# Shaping a minibinder for a cyanobacterial DUF2171 protein

The starting design is a 93-residue minibinder modelled against a DUF2171 domain-containing protein from Cyanobacteriota.

Target sequence, possibly one domain of the protein: MDISEIRADLAVYAEGPGGLDGASDVHLGTVEAVEAGNYIKIKKFDSPDGKPHWFPISWVRAVDESAVFLNKTADQALAELSNEAPTGA

Starting binder: SENPADVKIVETIFTLTLEDPDGEKVELEVTGDAAMLLDPEYFGSPAEMREAIARSAAAHAKPVARRYAREKGDGTRYIPPPDLENMEIRVLN

Predicted complex (target, then binder):
Amino acid sequence: MDISEIRADLAVYAEGPGGLDGASDVHLGTVEAVEAGNYIKIKKFDSPDGKPHWFPISWVRAVDESAVFLNKTADQALAELSNEAPTGA
Amino acid sequence: SENPADVKIVETIFTLTLEDPDGEKVELEVTGDAAMLLDPEYFGSPAEMREAIARSAAAHAKPVARRYAREKGDGTRYIPPPDLENMEIRVLN
Repeated sequence: MDISEIRADLAVYAEGPGGLDGASDVHLGTVEAVEAGNYIKIKKFDSPDGKPHWFPISWVRAVDESAVFLNKTADQALAELSNEAPTGA
Repeated sequence: SENPADVKIVETIFTLTLEDPDGEKVELEVTGDAAMLLDPEYFGSPAEMREAIARSAAAHAKPVARRYAREKGDGTRYIPPPDLENMEIRVLN
């Protein structure tokens, strides 16, 4: 996976328990920016709680022209998303 | 100690409108799952909650439509609704 493919306005999907093709993608939000080169910020607009969140790039399983796909289930992502900009900027 | 206890997976069905290369409208019914805060104190009303669901569906619609068009490979393109109020969405859970 090439980190340079992660860009603003891509949708962010976690893995889910069901849906299309047996493991439905669960929408978590939309990429606002890649910060510090190691974290991805999601926009507050369509986030789960209306606030910005951050997750490390290591969560990314795949990326294409329209979306980032995580290696986390929705429950794992929701438990581990950061509510603050990560240190190291 | 800041993860909302009320965030749930909301399962929806919504309709995408696409246009094939001949200019004909194609409608695709899609299931979309989203992680949503379902806190009555935060939203306060069914209308506000419906708007949150619509925002997630609209954000979901674009990558789904792009994937569909890519798999078709024939120039089919997504026609976004003029506003969120016109997006047909049905909640399954």

The binder's second strand pairs with the target, D33 and A35 forming backbone hydrogen bonds with target H27. The following loop places L37 and Y42 against target D49, while the binder's first helix runs past target F45, D46, H27, Y13 and S66. Nearer the N-terminus, binder V7 and I9 touch target L78 and V26, respectively.

All structures, and all verdicts on whether binding rises, falls or holds, are computed rather than measured. Each variant carries substitutions in the binder and is compared with the incumbent, the best design so far, from which it is made.

## The paired strand and the helix

What does D33N do in the second strand?

Result: Predicted binding is essentially unchanged. Asparagine keeps the contact with target V26 and the backbone bond to H27, and binder I9 picks up target A74. The charge seems unimportant, as expected where the main chain does the bonding.

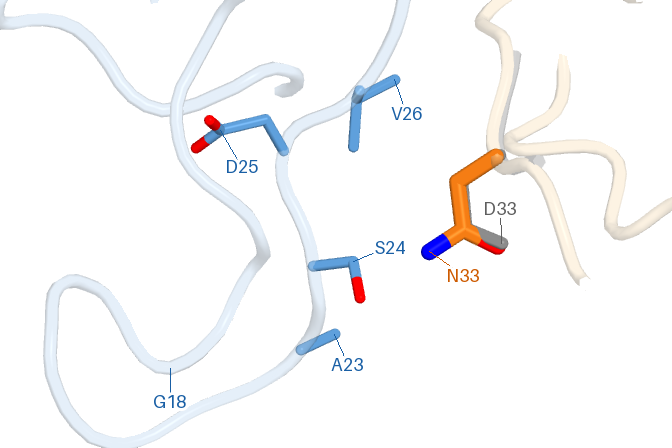
D33N near target G18, A23, S24, D25 and V26, with the old side chain gray, the new one orange and target residues blue. Each close-up shows one of several predicted models, with close polar atoms joined by dashes; a bond that most other predictions lack is treated as absent in the text.

How does R55D fare in the helix?

Result: The charge reversal is predicted to be neutral. Arginine lies against target F45 and hydrogen-bonds to its backbone, whereas aspartate makes no lasting contact. Binder P63 also leaves target Y13. These contacts appear dispensable in the starting design, which remains the incumbent.

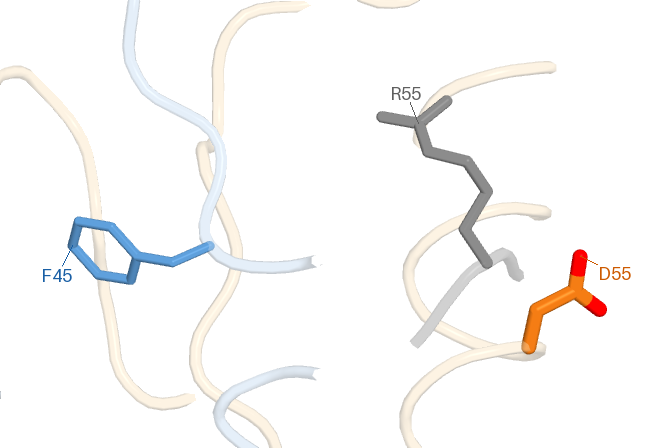
R55D beside target F45.

What follows from pairing I9L, in the first strand, with S56Y, in the helix?

Result: Predicted binding is greatly reduced. In the incumbent, I9 touches target V26 and S56 hydrogen-bonds to target H27, but the variant cannot be placed reliably on the target. Tyrosine may be too large for the serine's space, although neither substitution is tested alone.

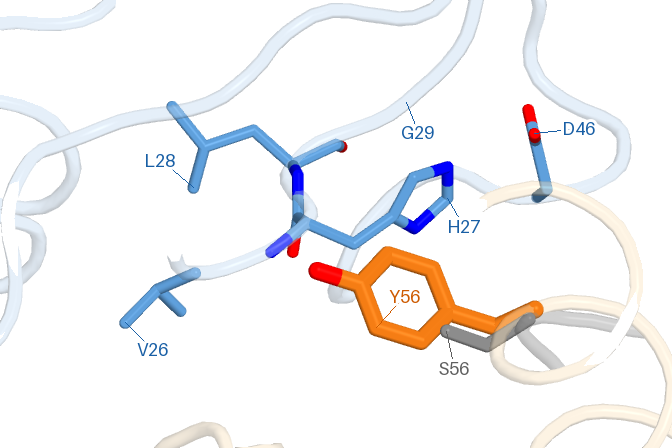
S56Y, overlaid on the earlier design's pose, with target V26, H27, L28, G29 and D46.

## The loop and the N-terminus

Does L37V matter in the loop after the second strand?

Result: It is predicted to boost binding, and this variant becomes the incumbent. Valine retains leucine's backbone bond to target P48 and its contact with D49. The gains lie elsewhere: binder F43 meets target G50, and binder R66 forms a salt bridge with target D64. The shorter, beta-branched side chain may seat the loop differently.

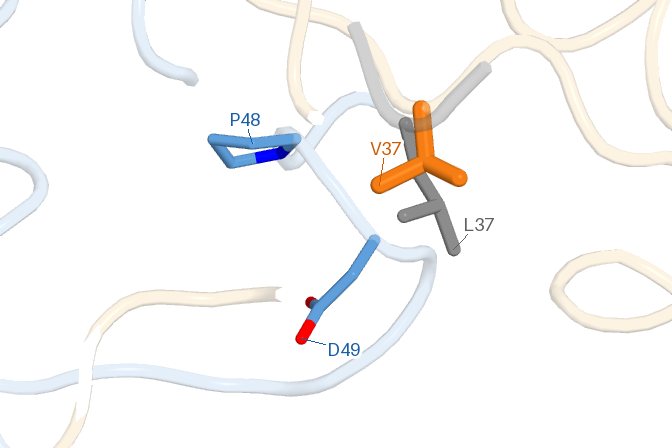
L37V with target P48 and D49.

What happens when E2I, near the N-terminus, accompanies A34Q, in the second strand?

Result: Predicted binding is greatly improved, and both substitutions are carried forward. E2 only grazes the target, whereas I2 nestles against target P48, D49, H53 and L78 and forms a backbone bond with L78. Binder S1 now engages target A79, L81 and N83, and Q34 rests on target H27, which alanine hardly reaches. Binder V7 and F43 give up contacts around target P48 to G50.

A hydrophobic side chain plausibly suits the target's proline and leucine better than a glutamate, which its D49 could also repel. Still, the gain belongs to the pair.

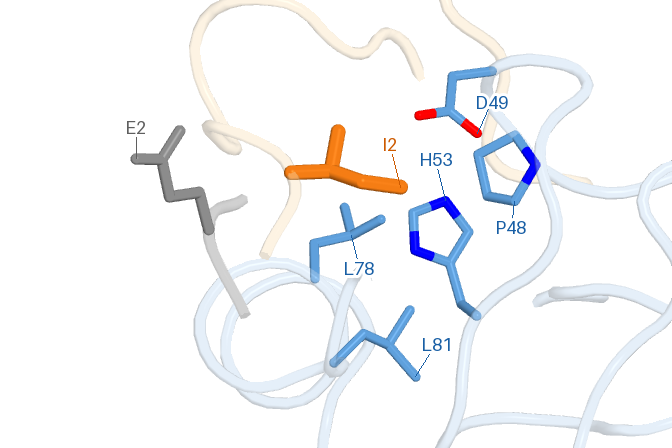
E2I, with the old binder overlaid on the new pose, among target P48, D49, H53, L78 and L81.

## The strands and the helix face

How do A35L in the second strand and R55V in the helix act together?

Result: They are predicted to diminish binding sharply. L35 keeps the backbone bond to target H27 and adds contacts with V26, A74 and L78. V55 touches target F45 and D46 without arginine's hydrogen bond, and binder Y42 loses its bond to target D49. Since R55D is tolerated in the starting design, crowding by leucine is the likelier cause, though this is not isolated.

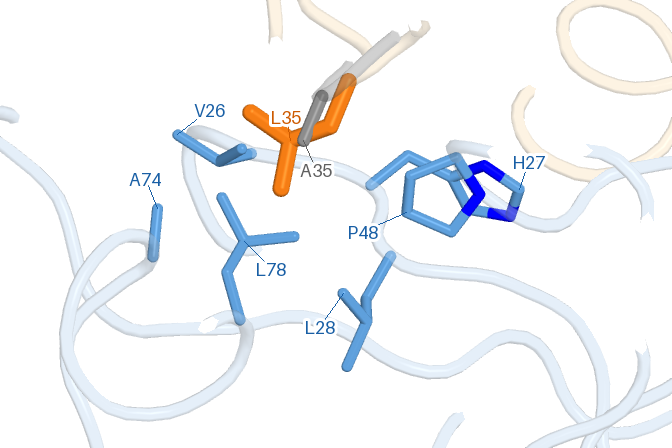
A35L amid target V26, H27, L28, P48, A74 and L78.

What about I9T in the first strand with R66M in the helix?

Result: This pair is predicted to be strongly deleterious. Threonine only brushes target V26, where isoleucine sits firmly. Methionine touches target S66 but forfeits the salt bridge that R66 makes with target E65 in this incumbent. A new bridge from binder R67 to target D64 apparently cannot compensate, and either loss could be responsible.

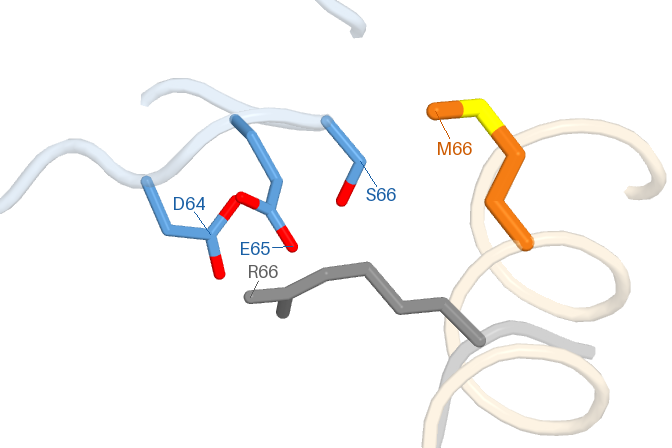
R66M beside target D64, E65 and S66.

What is the effect of P63V within the helix?

Result: Predicted binding is improved, giving a new incumbent. Proline touches target S66, while valine reaches both S66 and Y13. Binder M36 also gains target P48, and binder R70 gains target E65. Valine may help by covering the aromatic ring, by restoring the helical backbone NH that proline lacks, or both.

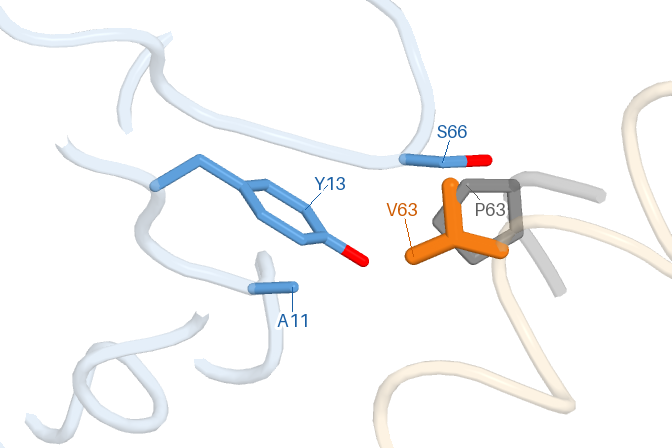
P63V with target A11, Y13 and S66.

How does the second strand respond to Q34W?

Result: The substitution is predicted to diminish binding. Glutamine only skims target V26 and H27 in this incumbent, whereas tryptophan lies against H27, D46 and S47 and bonds to the D46 backbone. Despite further gains at binder P4 and F43, binder D33 loses target V26, and binder A35 loses target P48 and L78. The large ring may lever its neighbours away.

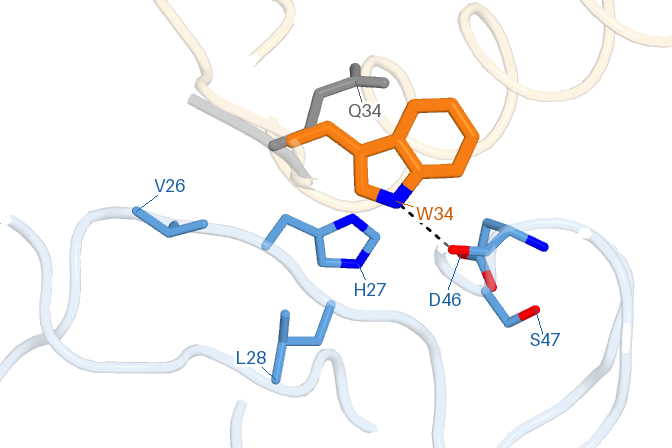
Q34W near target V26, H27, L28, D46 and S47.

## Around the N-terminal segment

Does I2L make a difference?

Result: Predicted binding stays about level, so I2 is kept. Leucine covers the same target residues, P48, D49, H53 and L78, although the backbone bond to L78 is absent. Hydrophobic bulk seems to matter more here than the branching pattern.

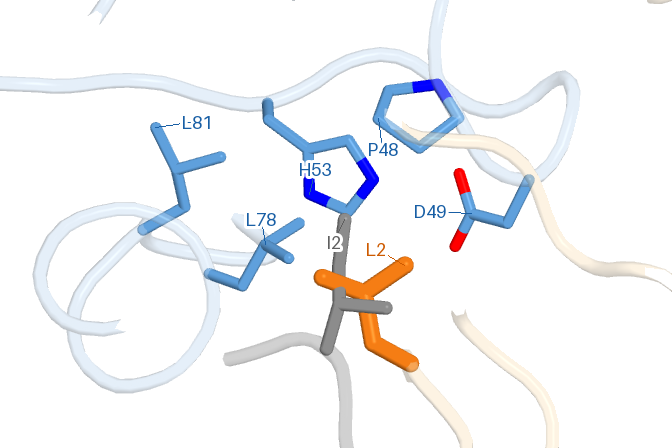
I2L among target P48, D49, H53, L78 and L81.

What comes of combining S1G at the terminus with A47E in the helix?

Result: The combination is predicted to be deleterious. Glycine preserves the hydrogen bonds to target L81 and N83 but loses serine's contact with A79. Binder position 47 has no persistent target contact in either form. Lost packing or a floppier terminus could explain the drop, as could extra negative charge near an acidic target.

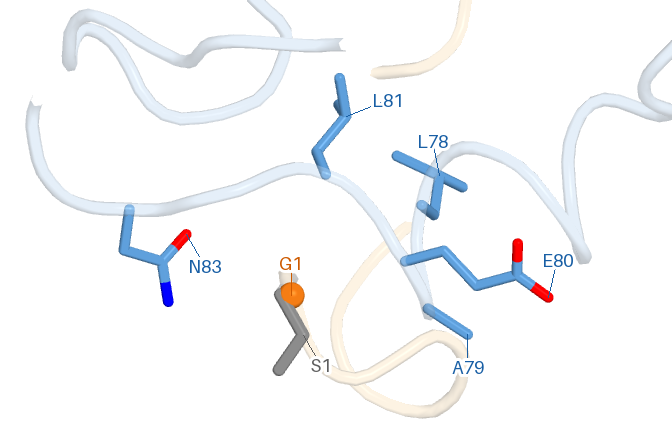
S1G alongside target L78, A79, E80, L81 and N83.

## The C-terminal half of the helix

How does H60Y fare?

Result: Predicted binding is reduced. Like histidine, tyrosine rests on target Y13, and it adds a hydrogen bond to target D25. Binder Q34 and F43 gain contacts too, but binder A35 leaves target P48 and L78, and binder Y42 loses its bond to target D49. The longer ring may win local contacts at the expense of the overall fit.

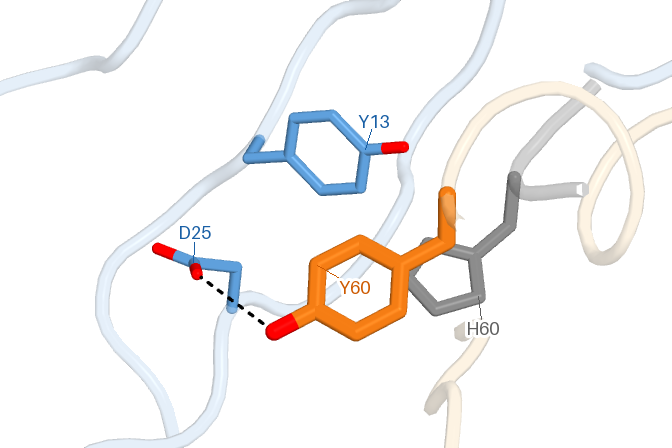
H60Y with target Y13 and D25.

And H60V together with R70K?

Result: Predicted binding falls steeply. Valine touches target Y13 and H27 but lacks histidine's hydrogen bond to Y13, and lysine does not maintain arginine's salt bridge with target E65. The binder shifts, its A35 losing target P48 and its Y42 the bond to target D49. Both original residues may help position the helix, but their effects are not separated.

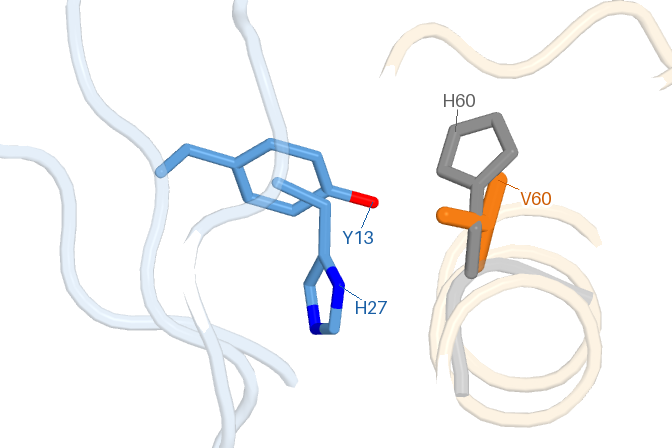
H60V with target Y13 and H27.

What does R67H change?

Result: It is predicted to be neutral and is not adopted. Arginine makes only glancing contact with target D64 and F69, while histidine hydrogen-bonds to D64. Such a peripheral bond may do little more than replace one with water.

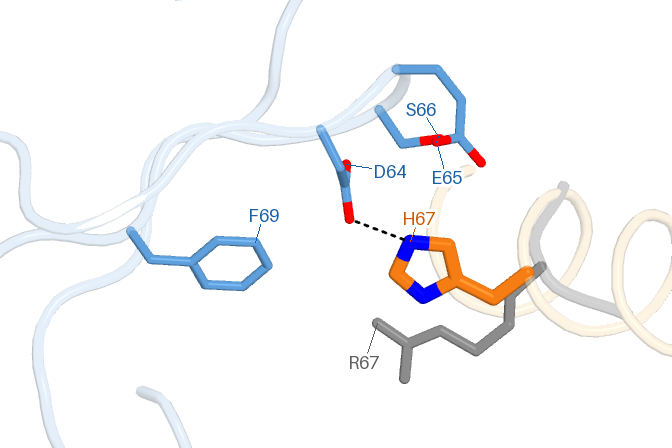
R67H near target D64, E65, S66 and F69.

## Side chains along the paired strand

What happens with the reversion Q34A?

Result: Restoring alanine is predicted to diminish binding. Both residues make only faint contact with target V26 and H27, so direct contacts do not explain the difference. Binder V37 gains target P48, but binder A35 loses target L78 and binder M36 loses target P48. Glutamine therefore seems to contribute in its own right, perhaps by positioning the strand.

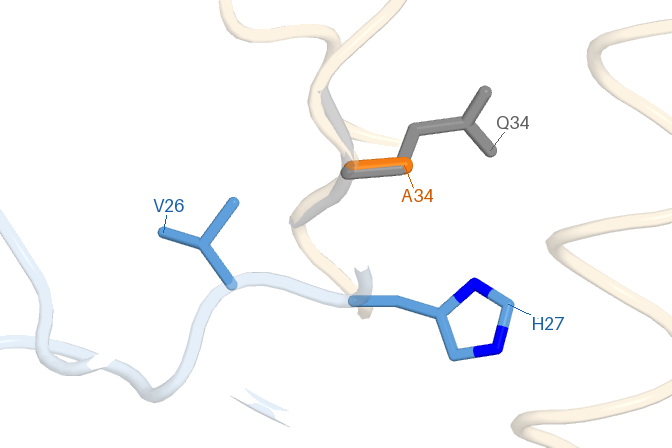
Q34A beside target V26 and H27.

How does D33L compare with the incumbent?

Result: Predicted binding is about the same, and D33 stays. Leucine preserves the contact with target V26 and the backbone bond to H27, and also reaches S24. Together with D33N, this suggests that the position works mainly through its backbone.

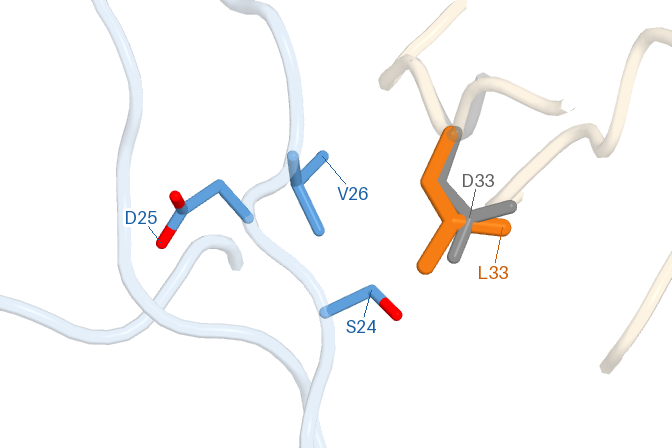
D33L with target S24, D25 and V26.

## The interface as a whole

The best design carries E2I, A34Q, L37V and P63V. Its predicted binding is greatly improved over the start, and its interface is modelled with confidence.

Final binder: SINPADVKIVETIFTLTLEDPDGEKVELEVTGDQAMVLDPEYFGSPAEMREAIARSAAAHAKVVARRYAREKGDGTRYIPPPDLENMEIRVLN

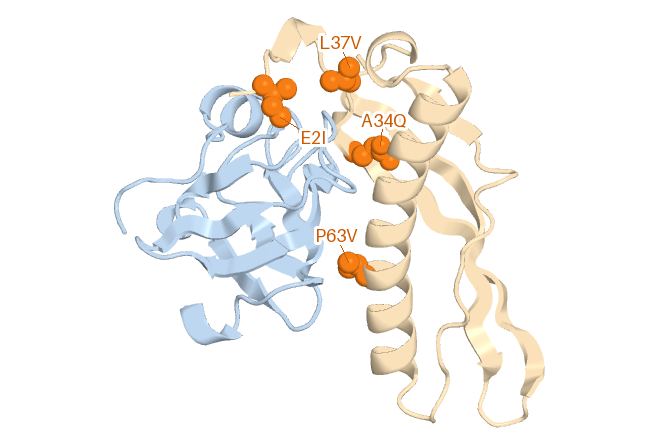
The final complex, with the target pale blue, the binder pale orange and side chains that differ from the start as orange spheres.

The predictions favor a binder that pairs its backbone with target H27 and covers the patch around target P48 and L78. On the binder, that means isoleucine or leucine at position 2, glutamine rather than alanine or tryptophan at 34, and valine rather than leucine at 37. Facing target Y13, they favor histidine at 60 and valine over proline at 63.

Evidence from paired substitutions is less certain, but supports keeping binder S1, small residues at 35 and 56, isoleucine at 9, and arginines at 66 and 70 near target D64 and E65. Binder positions 33, 55 and 67 tolerate the single substitutions tried.

The main thing to avoid is extra bulk at binder positions 34 and 60, and probably at 35 and 56. New local contacts can come with weaker predicted binding when the strand and loop lose their hold around target P48 and D49.